Researcher: A lone tyrosine sits among methionines and other nonpolar residues on a helix of our target, a Rieske domain-containing protein. The design is an 82-residue minibinder.

Target sequence: MLIEAAKVEEIAPGGLKAIKAENNEILLGNHEGDFYAVQKRCGHMSAPLDMGTLDGFILTCPLHHAQFDIRTGEALSGPVPRDSGGEVPPPEMGKYLAFVANIMANIKTHDLKTFPVHVDGDVVKIEA

Starting binder: SKYKKKLREIIKDLKGIFKKIFKEVTDKADEIAEEIADELLEMINEEPVKILQHIKRRMLDAVEEYPQLKNNIYVRHILYSQ

How do they meet?

Modeller: Every structure and outcome here is computed by a structure prediction model, with no experimental check. That tyrosine is the target's Y96, and the binder's first, third and fifth helices gather around its helix. The binder's tail reaches the target's L63 and H64. Each candidate is compared with the parent sequence, the best design so far.

Researcher: The binder's H77 rests against target P89 and M93. Does H77->Y reduce how well it holds on?

Modeller: Yes, the predicted hold is reduced. The model cannot place this candidate reliably, so there are no contacts to explain why.

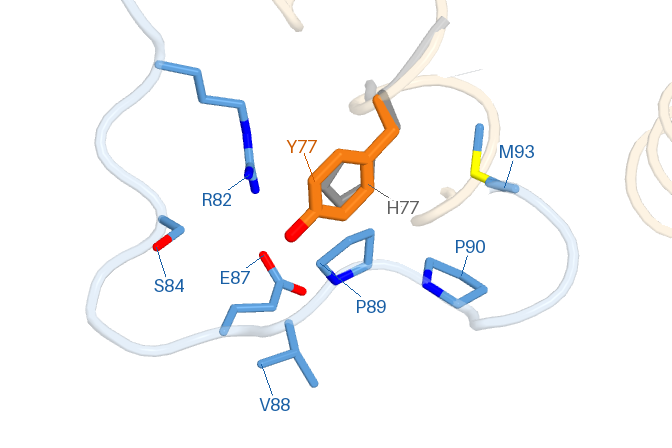
H77->Y near target E87, P89 and M93, with the old side chain gray, the new one orange and target residues blue. Each close-up shows one of several predicted models, with close polar atoms joined by dashes; the text follows the consensus of the predictions, so the two can differ.

Researcher: Binder I10 touches target K95, Y96 and F99, while I17 touches E92 and M93, and H77 touches P89 and M93. What's the verdict on I10->T/I17->Q/H77->R?

Modeller: Unfavourable: weaker predicted binding, with no dependable pose. Polar side chains may suit this largely nonpolar surface poorly, but the edits cannot be judged separately.

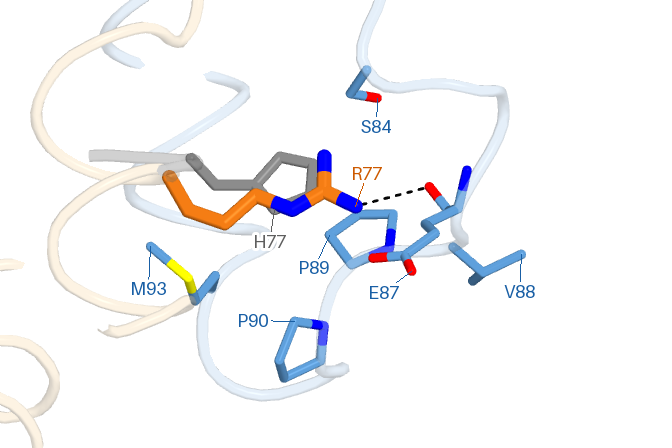
H77->R near target E87, P89 and M93.

Researcher: Binder E64 has no steady contact. Y74 lies against target P90, E92 and M93, hydrogen bonding to E92, and L79 touches target L63 while its backbone bonds to H64. How would you classify E64->T/Y74->F/L79->H?

Modeller: Affinity-reducing, as predicted, and the placement is uncertain. Phenylalanine lacks the hydroxyl for bonding to E92, and histidine is more polar than leucine; either could matter.

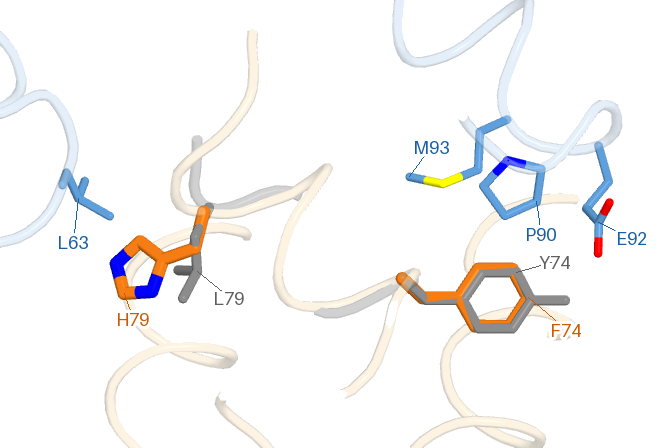
Y74->F and L79->H laid onto the parent's pose, near target L63, P90, E92 and M93.

Researcher: Binder I55 touches target Y96, and L60 sits against target P48, M51 and L63. Give me a call on I55->Y/L60->F.

Modeller: Cut; predicted binding worsens. No reliable pose emerges, so crowding by the larger rings is only a guess.

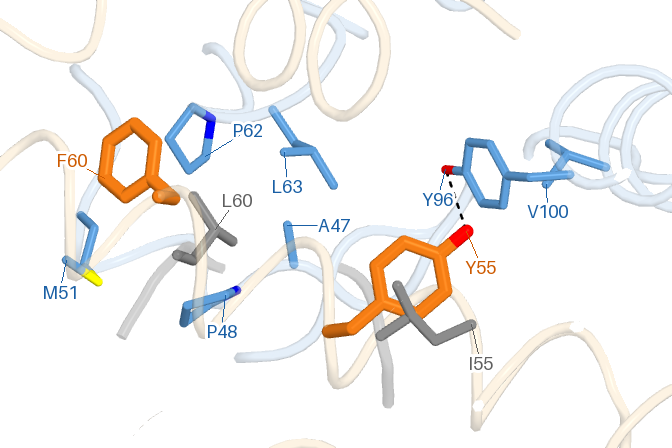
I55->Y and L60->F near target P48, M51, L63 and Y96.

Researcher: The binder's own P48 contacts target F99 and I103. Is P48->S favourable or unfavourable?

Modeller: Neither; it looks neutral in the prediction. Serine touches the same residues, although binder V49 loses target M45. The proline ring seems dispensable, and the parent sequence stays.

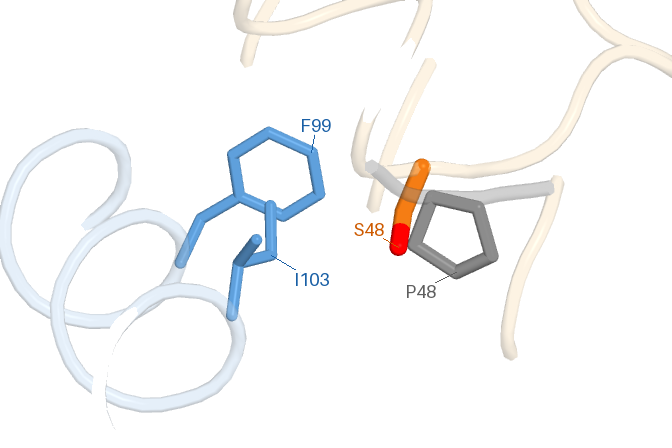
P48->S beside target F99 and I103.

Researcher: Binder K56 touches target L63 and H64, hydrogen bonding to the latter, and R57 lies near the target's equally positive R41. Does K56->D/R57->E hurt or help?

Modeller: It helps predicted binding, and this becomes the parent sequence. E57 forms a salt bridge with R41, while D56 keeps only the L63 contact. Binder Q53 gains a hydrogen bond to the backbone of target M45, and H77 gains one to target E87, though L52 and Y80 lose some packing. Turning repulsion into attraction is the likely reason, but neither edit is tested alone.

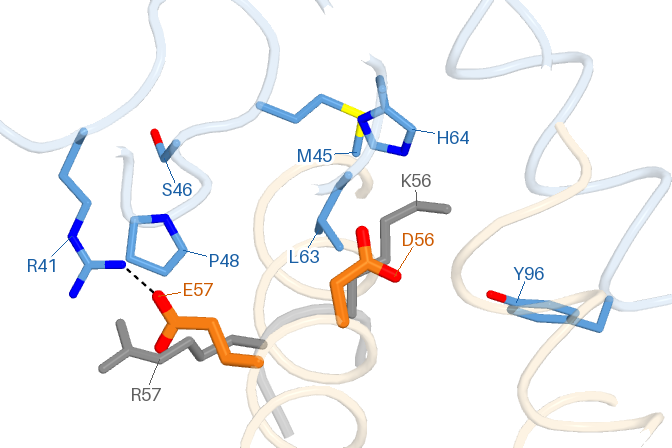
K56->D and R57->E near target R41, L63 and H64.

Researcher: Binder L60 sits against target P48, M51 and L63, and R76 has a salt bridge with target E87. Does L60->V/R76->L loosen the hold?

Modeller: Yes, the modelled hold is looser. V60 only grazes M51, and L76 has no lasting contact. Binder E57 also loses target R41, and H77 loses E87. Valine is probably too short for its patch, though its effect cannot be separated from the edit at 76.

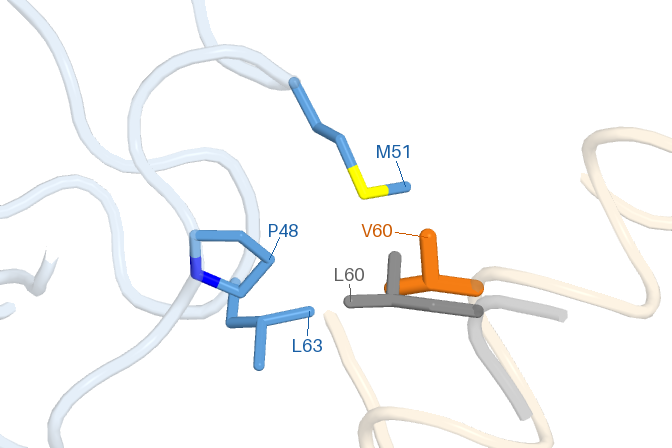
L60->V near target P48, M51 and L63.

Researcher: Binder I10 lies on target K95, Y96 and F99, D13 pairs with K95, and V49 touches target M45. Your verdict on I10->W/D13->H/V49->F?

Modeller: Unfavourable: binding is predicted to weaken. W10 keeps its neighbours and bonds to the K95 backbone, H13 shifts to target E92, and F49 makes only glancing contact. Both binder E9 and position 13 lose their salt bridges to K95. Lost charge pairing or awkward bulk may outweigh the new hydrogen bonds.

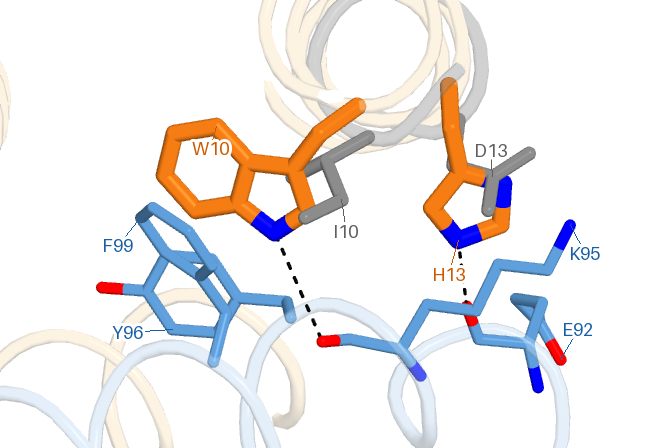
I10->W and D13->H near target E92, K95, Y96 and F99.

Researcher: Binder I10 and D13 have those same contacts, and E57 pairs with target R41. Classify I10->E/D13->E/E57->Q.

Modeller: Neutral for predicted affinity, so the parent stays. E10 touches only target K95, and E13 keeps the salt bridge there while E9 loses its own. Q57 hydrogen bonds to R41. This suggests that position 57 can manage with an uncharged polar partner for the arginine, and that I10's packing is not essential.

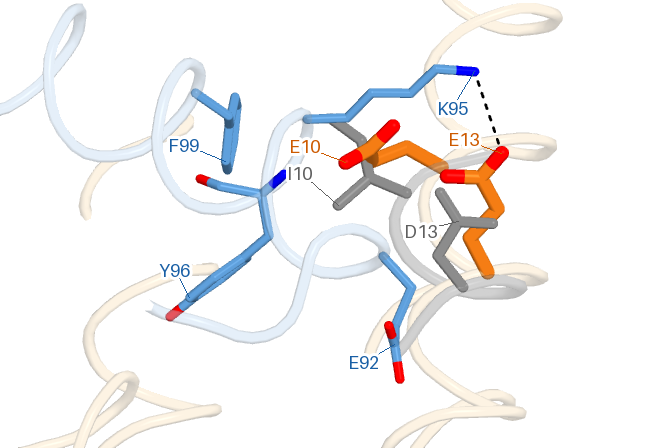
I10->E and D13->E near target K95, Y96 and F99.

Researcher: Binder K6 has no steady contact, L7 touches target F99, and H77 lies against target E87, P89 and M93, bonding to E87. Keep or cut K6->E/L7->Y/H77->Y?

Modeller: Keep; predicted binding improves, giving a new parent sequence. E6 stays clear of the target, Y7 rests on F99, and binder Y3 joins it there. Y77 retains the histidine's contacts and extends to target R82 and P90. Broader aromatic packing plausibly helps. Yet H77->Y alone ranks worse in the starting design, so either its effect depends on the surrounding sequence or the other edits supply the gain.

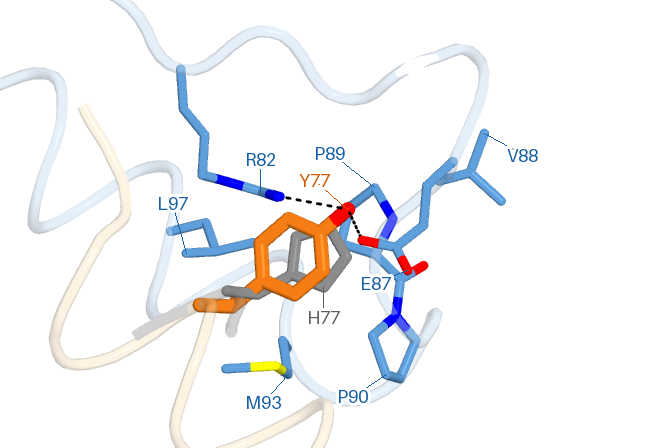
H77->Y among target R82, E87, P89, P90 and M93.

Researcher: Binder Q53 lies against target M45 and hydrogen bonds to its backbone. Is Q53->T favourable?

Modeller: Unfavourable, by the prediction. Threonine keeps the hydrogen bond but loses the packing. Glutamine's longer side chain apparently matters because it can provide both.

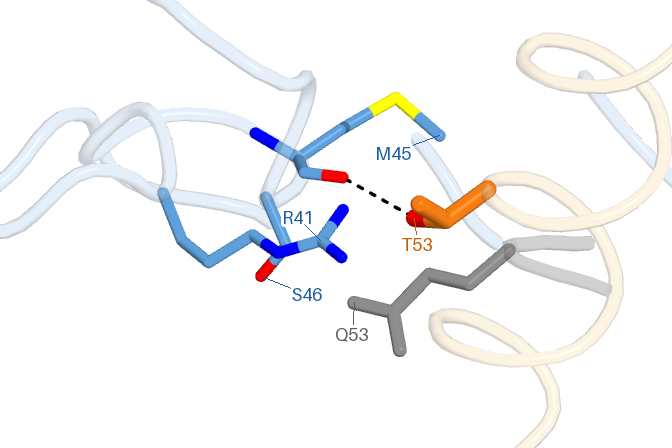
Q53->T near target R41, M45 and S46.

Researcher: Binder L14 rests on target Y96, and Q53 holds M45 as before. Say whether L14->K/Q53->S hurts or helps.

Modeller: It hurts predicted binding badly, leaving no trustworthy pose. Serine is shorter than glutamine, and lysine brings a charge to a nonpolar contact. Both are plausible causes.

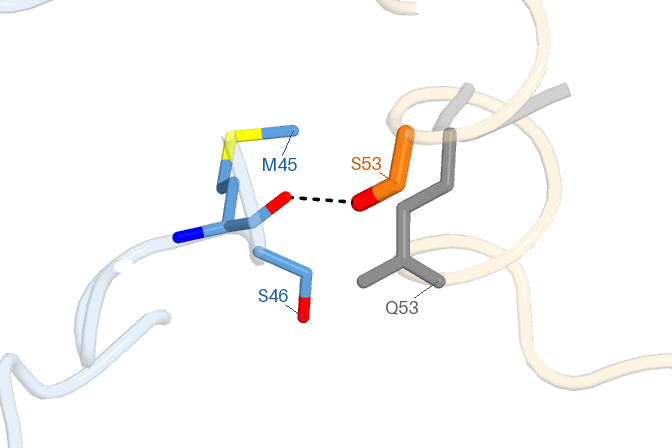
Q53->S near target M45 and S46.

Researcher: Binder H54 makes no steady contact with the target. Does H54->K weaken the hold?

Modeller: No, the predicted hold is about the same. Lysine makes no steady contact either, which probably explains the tolerance. The parent is unchanged.

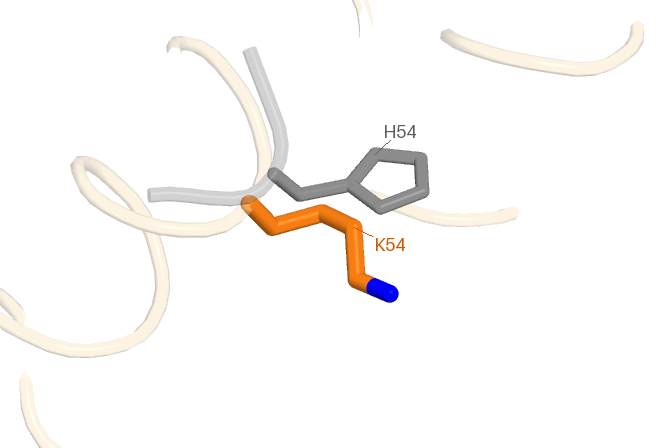
H54->K, with no target residue close enough to be drawn.

Researcher: The binder's terminal Q82 just brushes target V100 and M104. What's the verdict on Q82->M?

Modeller: Indifferent: no real change in predicted binding. Methionine settles against target H64 and M104, and its backbone bonds to that of target R82. Added contacts at a chain end need not bring a gain, and the edit is not carried forward.

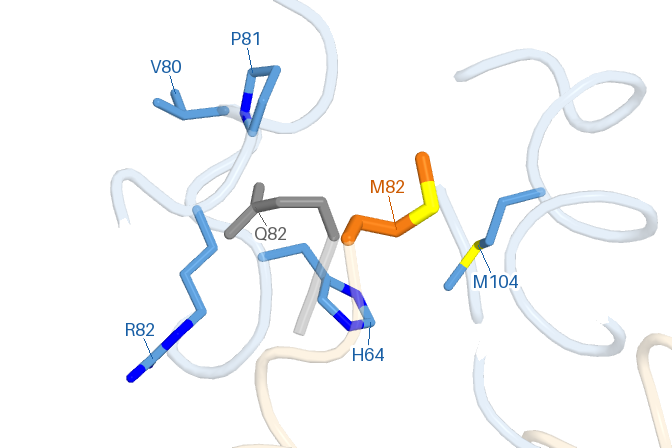
Q82->M near target H64, R82 and M104.

Researcher: Binder R76 pairs with target E87 but also sits near the positive R82. How does R76->D classify?

Modeller: Neutral in the model, so R76 stays. Aspartate forms a salt bridge with R82 instead, and binder Y80 gains a hydrogen bond to target H65. With both charges available on this target loop, the edit seems to trade one partner for another.

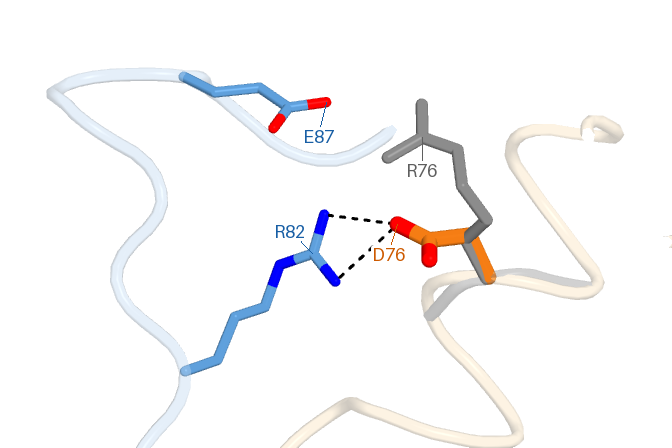
R76->D near target R82 and E87.

Researcher: Binder S81 makes only faint contact with target H64 and L97. Your call on S81->P?

Modeller: Keep; predicted binding improves greatly, and this is the new parent sequence. Proline packs against target V100. Binder Y80 gains contact with H64 and a hydrogen bond to the backbone of target V80, while I55 now touches Y96. This single edit earns the credit. Proline restricts the backbone, so it probably holds the tail in a useful shape while adding a nonpolar surface.

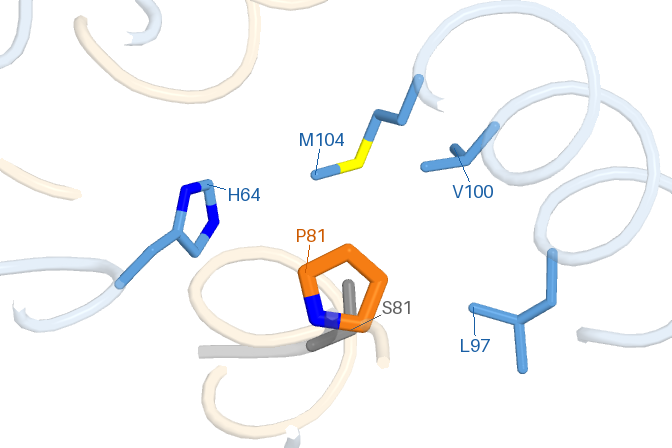
S81->P near target H64, L97, V100 and M104.

Researcher: Binder Q53 holds target M45. Y77 bonds to target R82 and E87 and covers P89, P90 and M93. Q82 touches target M104 and pairs backbones with R82. Is Q53->Y/Y77->F/Q82->N favourable or unfavourable?

Modeller: Strongly unfavourable in the prediction. Y53 touches M45 and S46 and bonds to target R41, but loses the M45 backbone bond. F77 keeps the packing without the hydrogen bonds, and N82 hardly engages. Binder L79 also loses its backbone bond to target H64. The lost hydrogen bonds probably add up, with no single edit isolated.

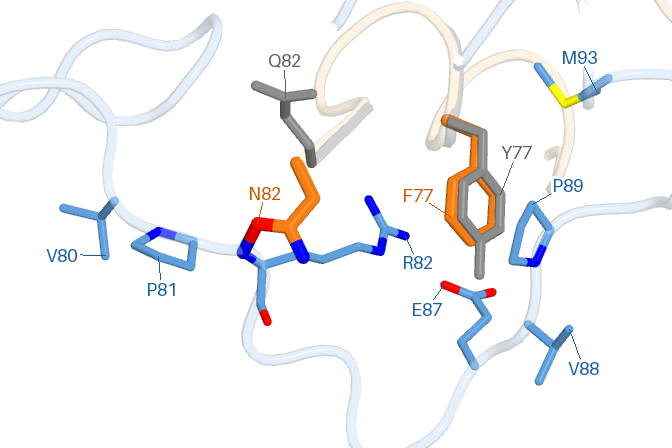
Y77->F and Q82->N near target V80, R82, E87, P89 and M93.

Researcher: Binder I73 touches target P90, Y77 has the contacts just described, and L79 touches target L63 with a backbone bond to H64. Does I73->P/Y77->I/L79->V help or hurt?

Modeller: It hurts predicted binding severely. P73 loses steady contact, and I77 touches target P89, M93 and L97 with no hydrogen bonds. V79 keeps L63 but not the H64 bond, and binder Y80 loses its bond to target V80. Proline may also disturb the fifth helix, so several causes are possible.

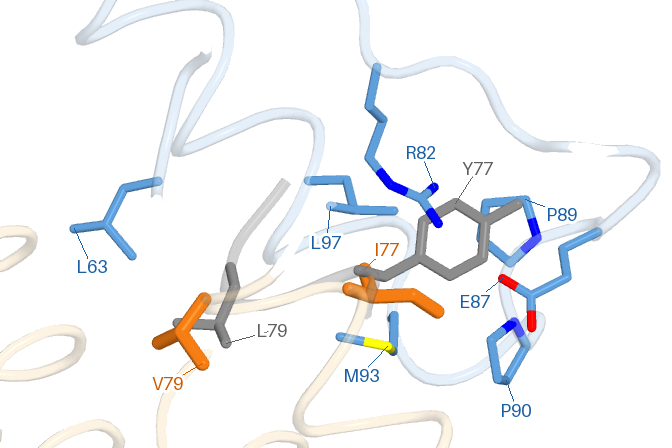
Y77->I and L79->V near target L63, R82, E87, P89 and M93.

Researcher: Binder Y77 again spans target R82, E87, P89, P90 and M93, and L79 meets L63 and H64. Does Y77->K/L79->M reduce the hold?

Modeller: Yes, the predicted hold is much reduced. K77 bonds to the E87 backbone and keeps some packing, but loses R82 and P90. M79 touches L63 without the H64 bond, and binder Y80 loses target H64 and V80. These flexible side chains may fail to keep the tail in place, though their effects are not separated.

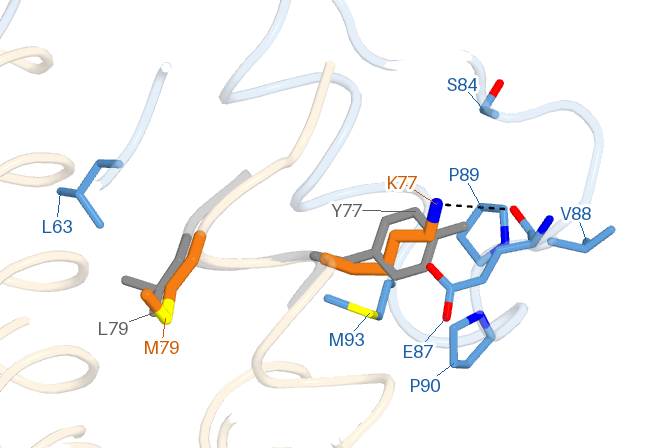
Y77->K and L79->M near target L63, E87, P89 and M93.

Researcher: Which design comes out best?

Modeller: The one carrying K6->E/L7->Y/K56->D/R57->E/H77->Y/S81->P. It ranks far above the start, with a confidently predicted interface.

Final binder: SKYKKEYREIIKDLKGIFKKIFKEVTDKADEIAEEIADELLEMINEEPVKILQHIDERMLDAVEEYPQLKNNIYVRYILYPQ

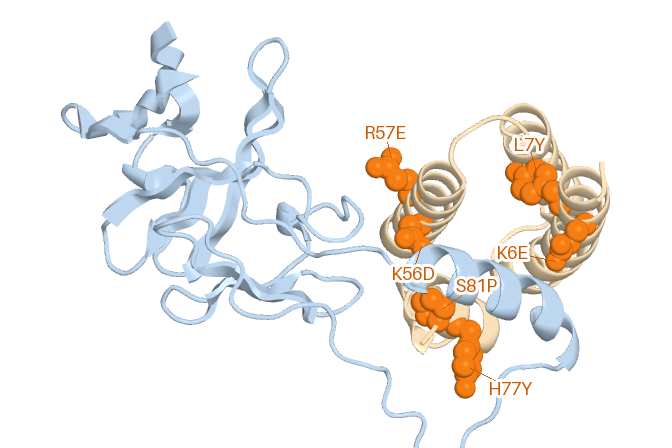
The final complex, with the target pale blue, the binder pale orange and side chains that differ from the start as orange spheres.

Researcher: What does this target want from a binder?

Modeller: The predictions favour nonpolar cover for the target helix bearing M93, Y96 and F99, supplied here by binder Y3, Y7, I10, L14, I17, L52 and I55. Near target M45 they favour glutamine at binder 53, able both to pack and to hydrogen bond. An acidic or neutral polar residue at 57 appears to suit target R41, and leucine at 60 fits the patch around target M51 and L63.

Against the target's proline-rich loop, the best design places Y74 and Y77, which combine ring packing with hydrogen bonds. In the tail, the predictions favour L79 and Y80 anchored by backbone bonds, followed by proline at 81, the clearest single gain. Binder positions 48, 54, 76 and 82 each tolerate a substitution.

They argue against shortening Q53 and, less certainly because the edits come in groups, against a positive charge facing target R41, a charge at binder 14, resizing L60, or replacing Y77 and L79 once the tail is seated.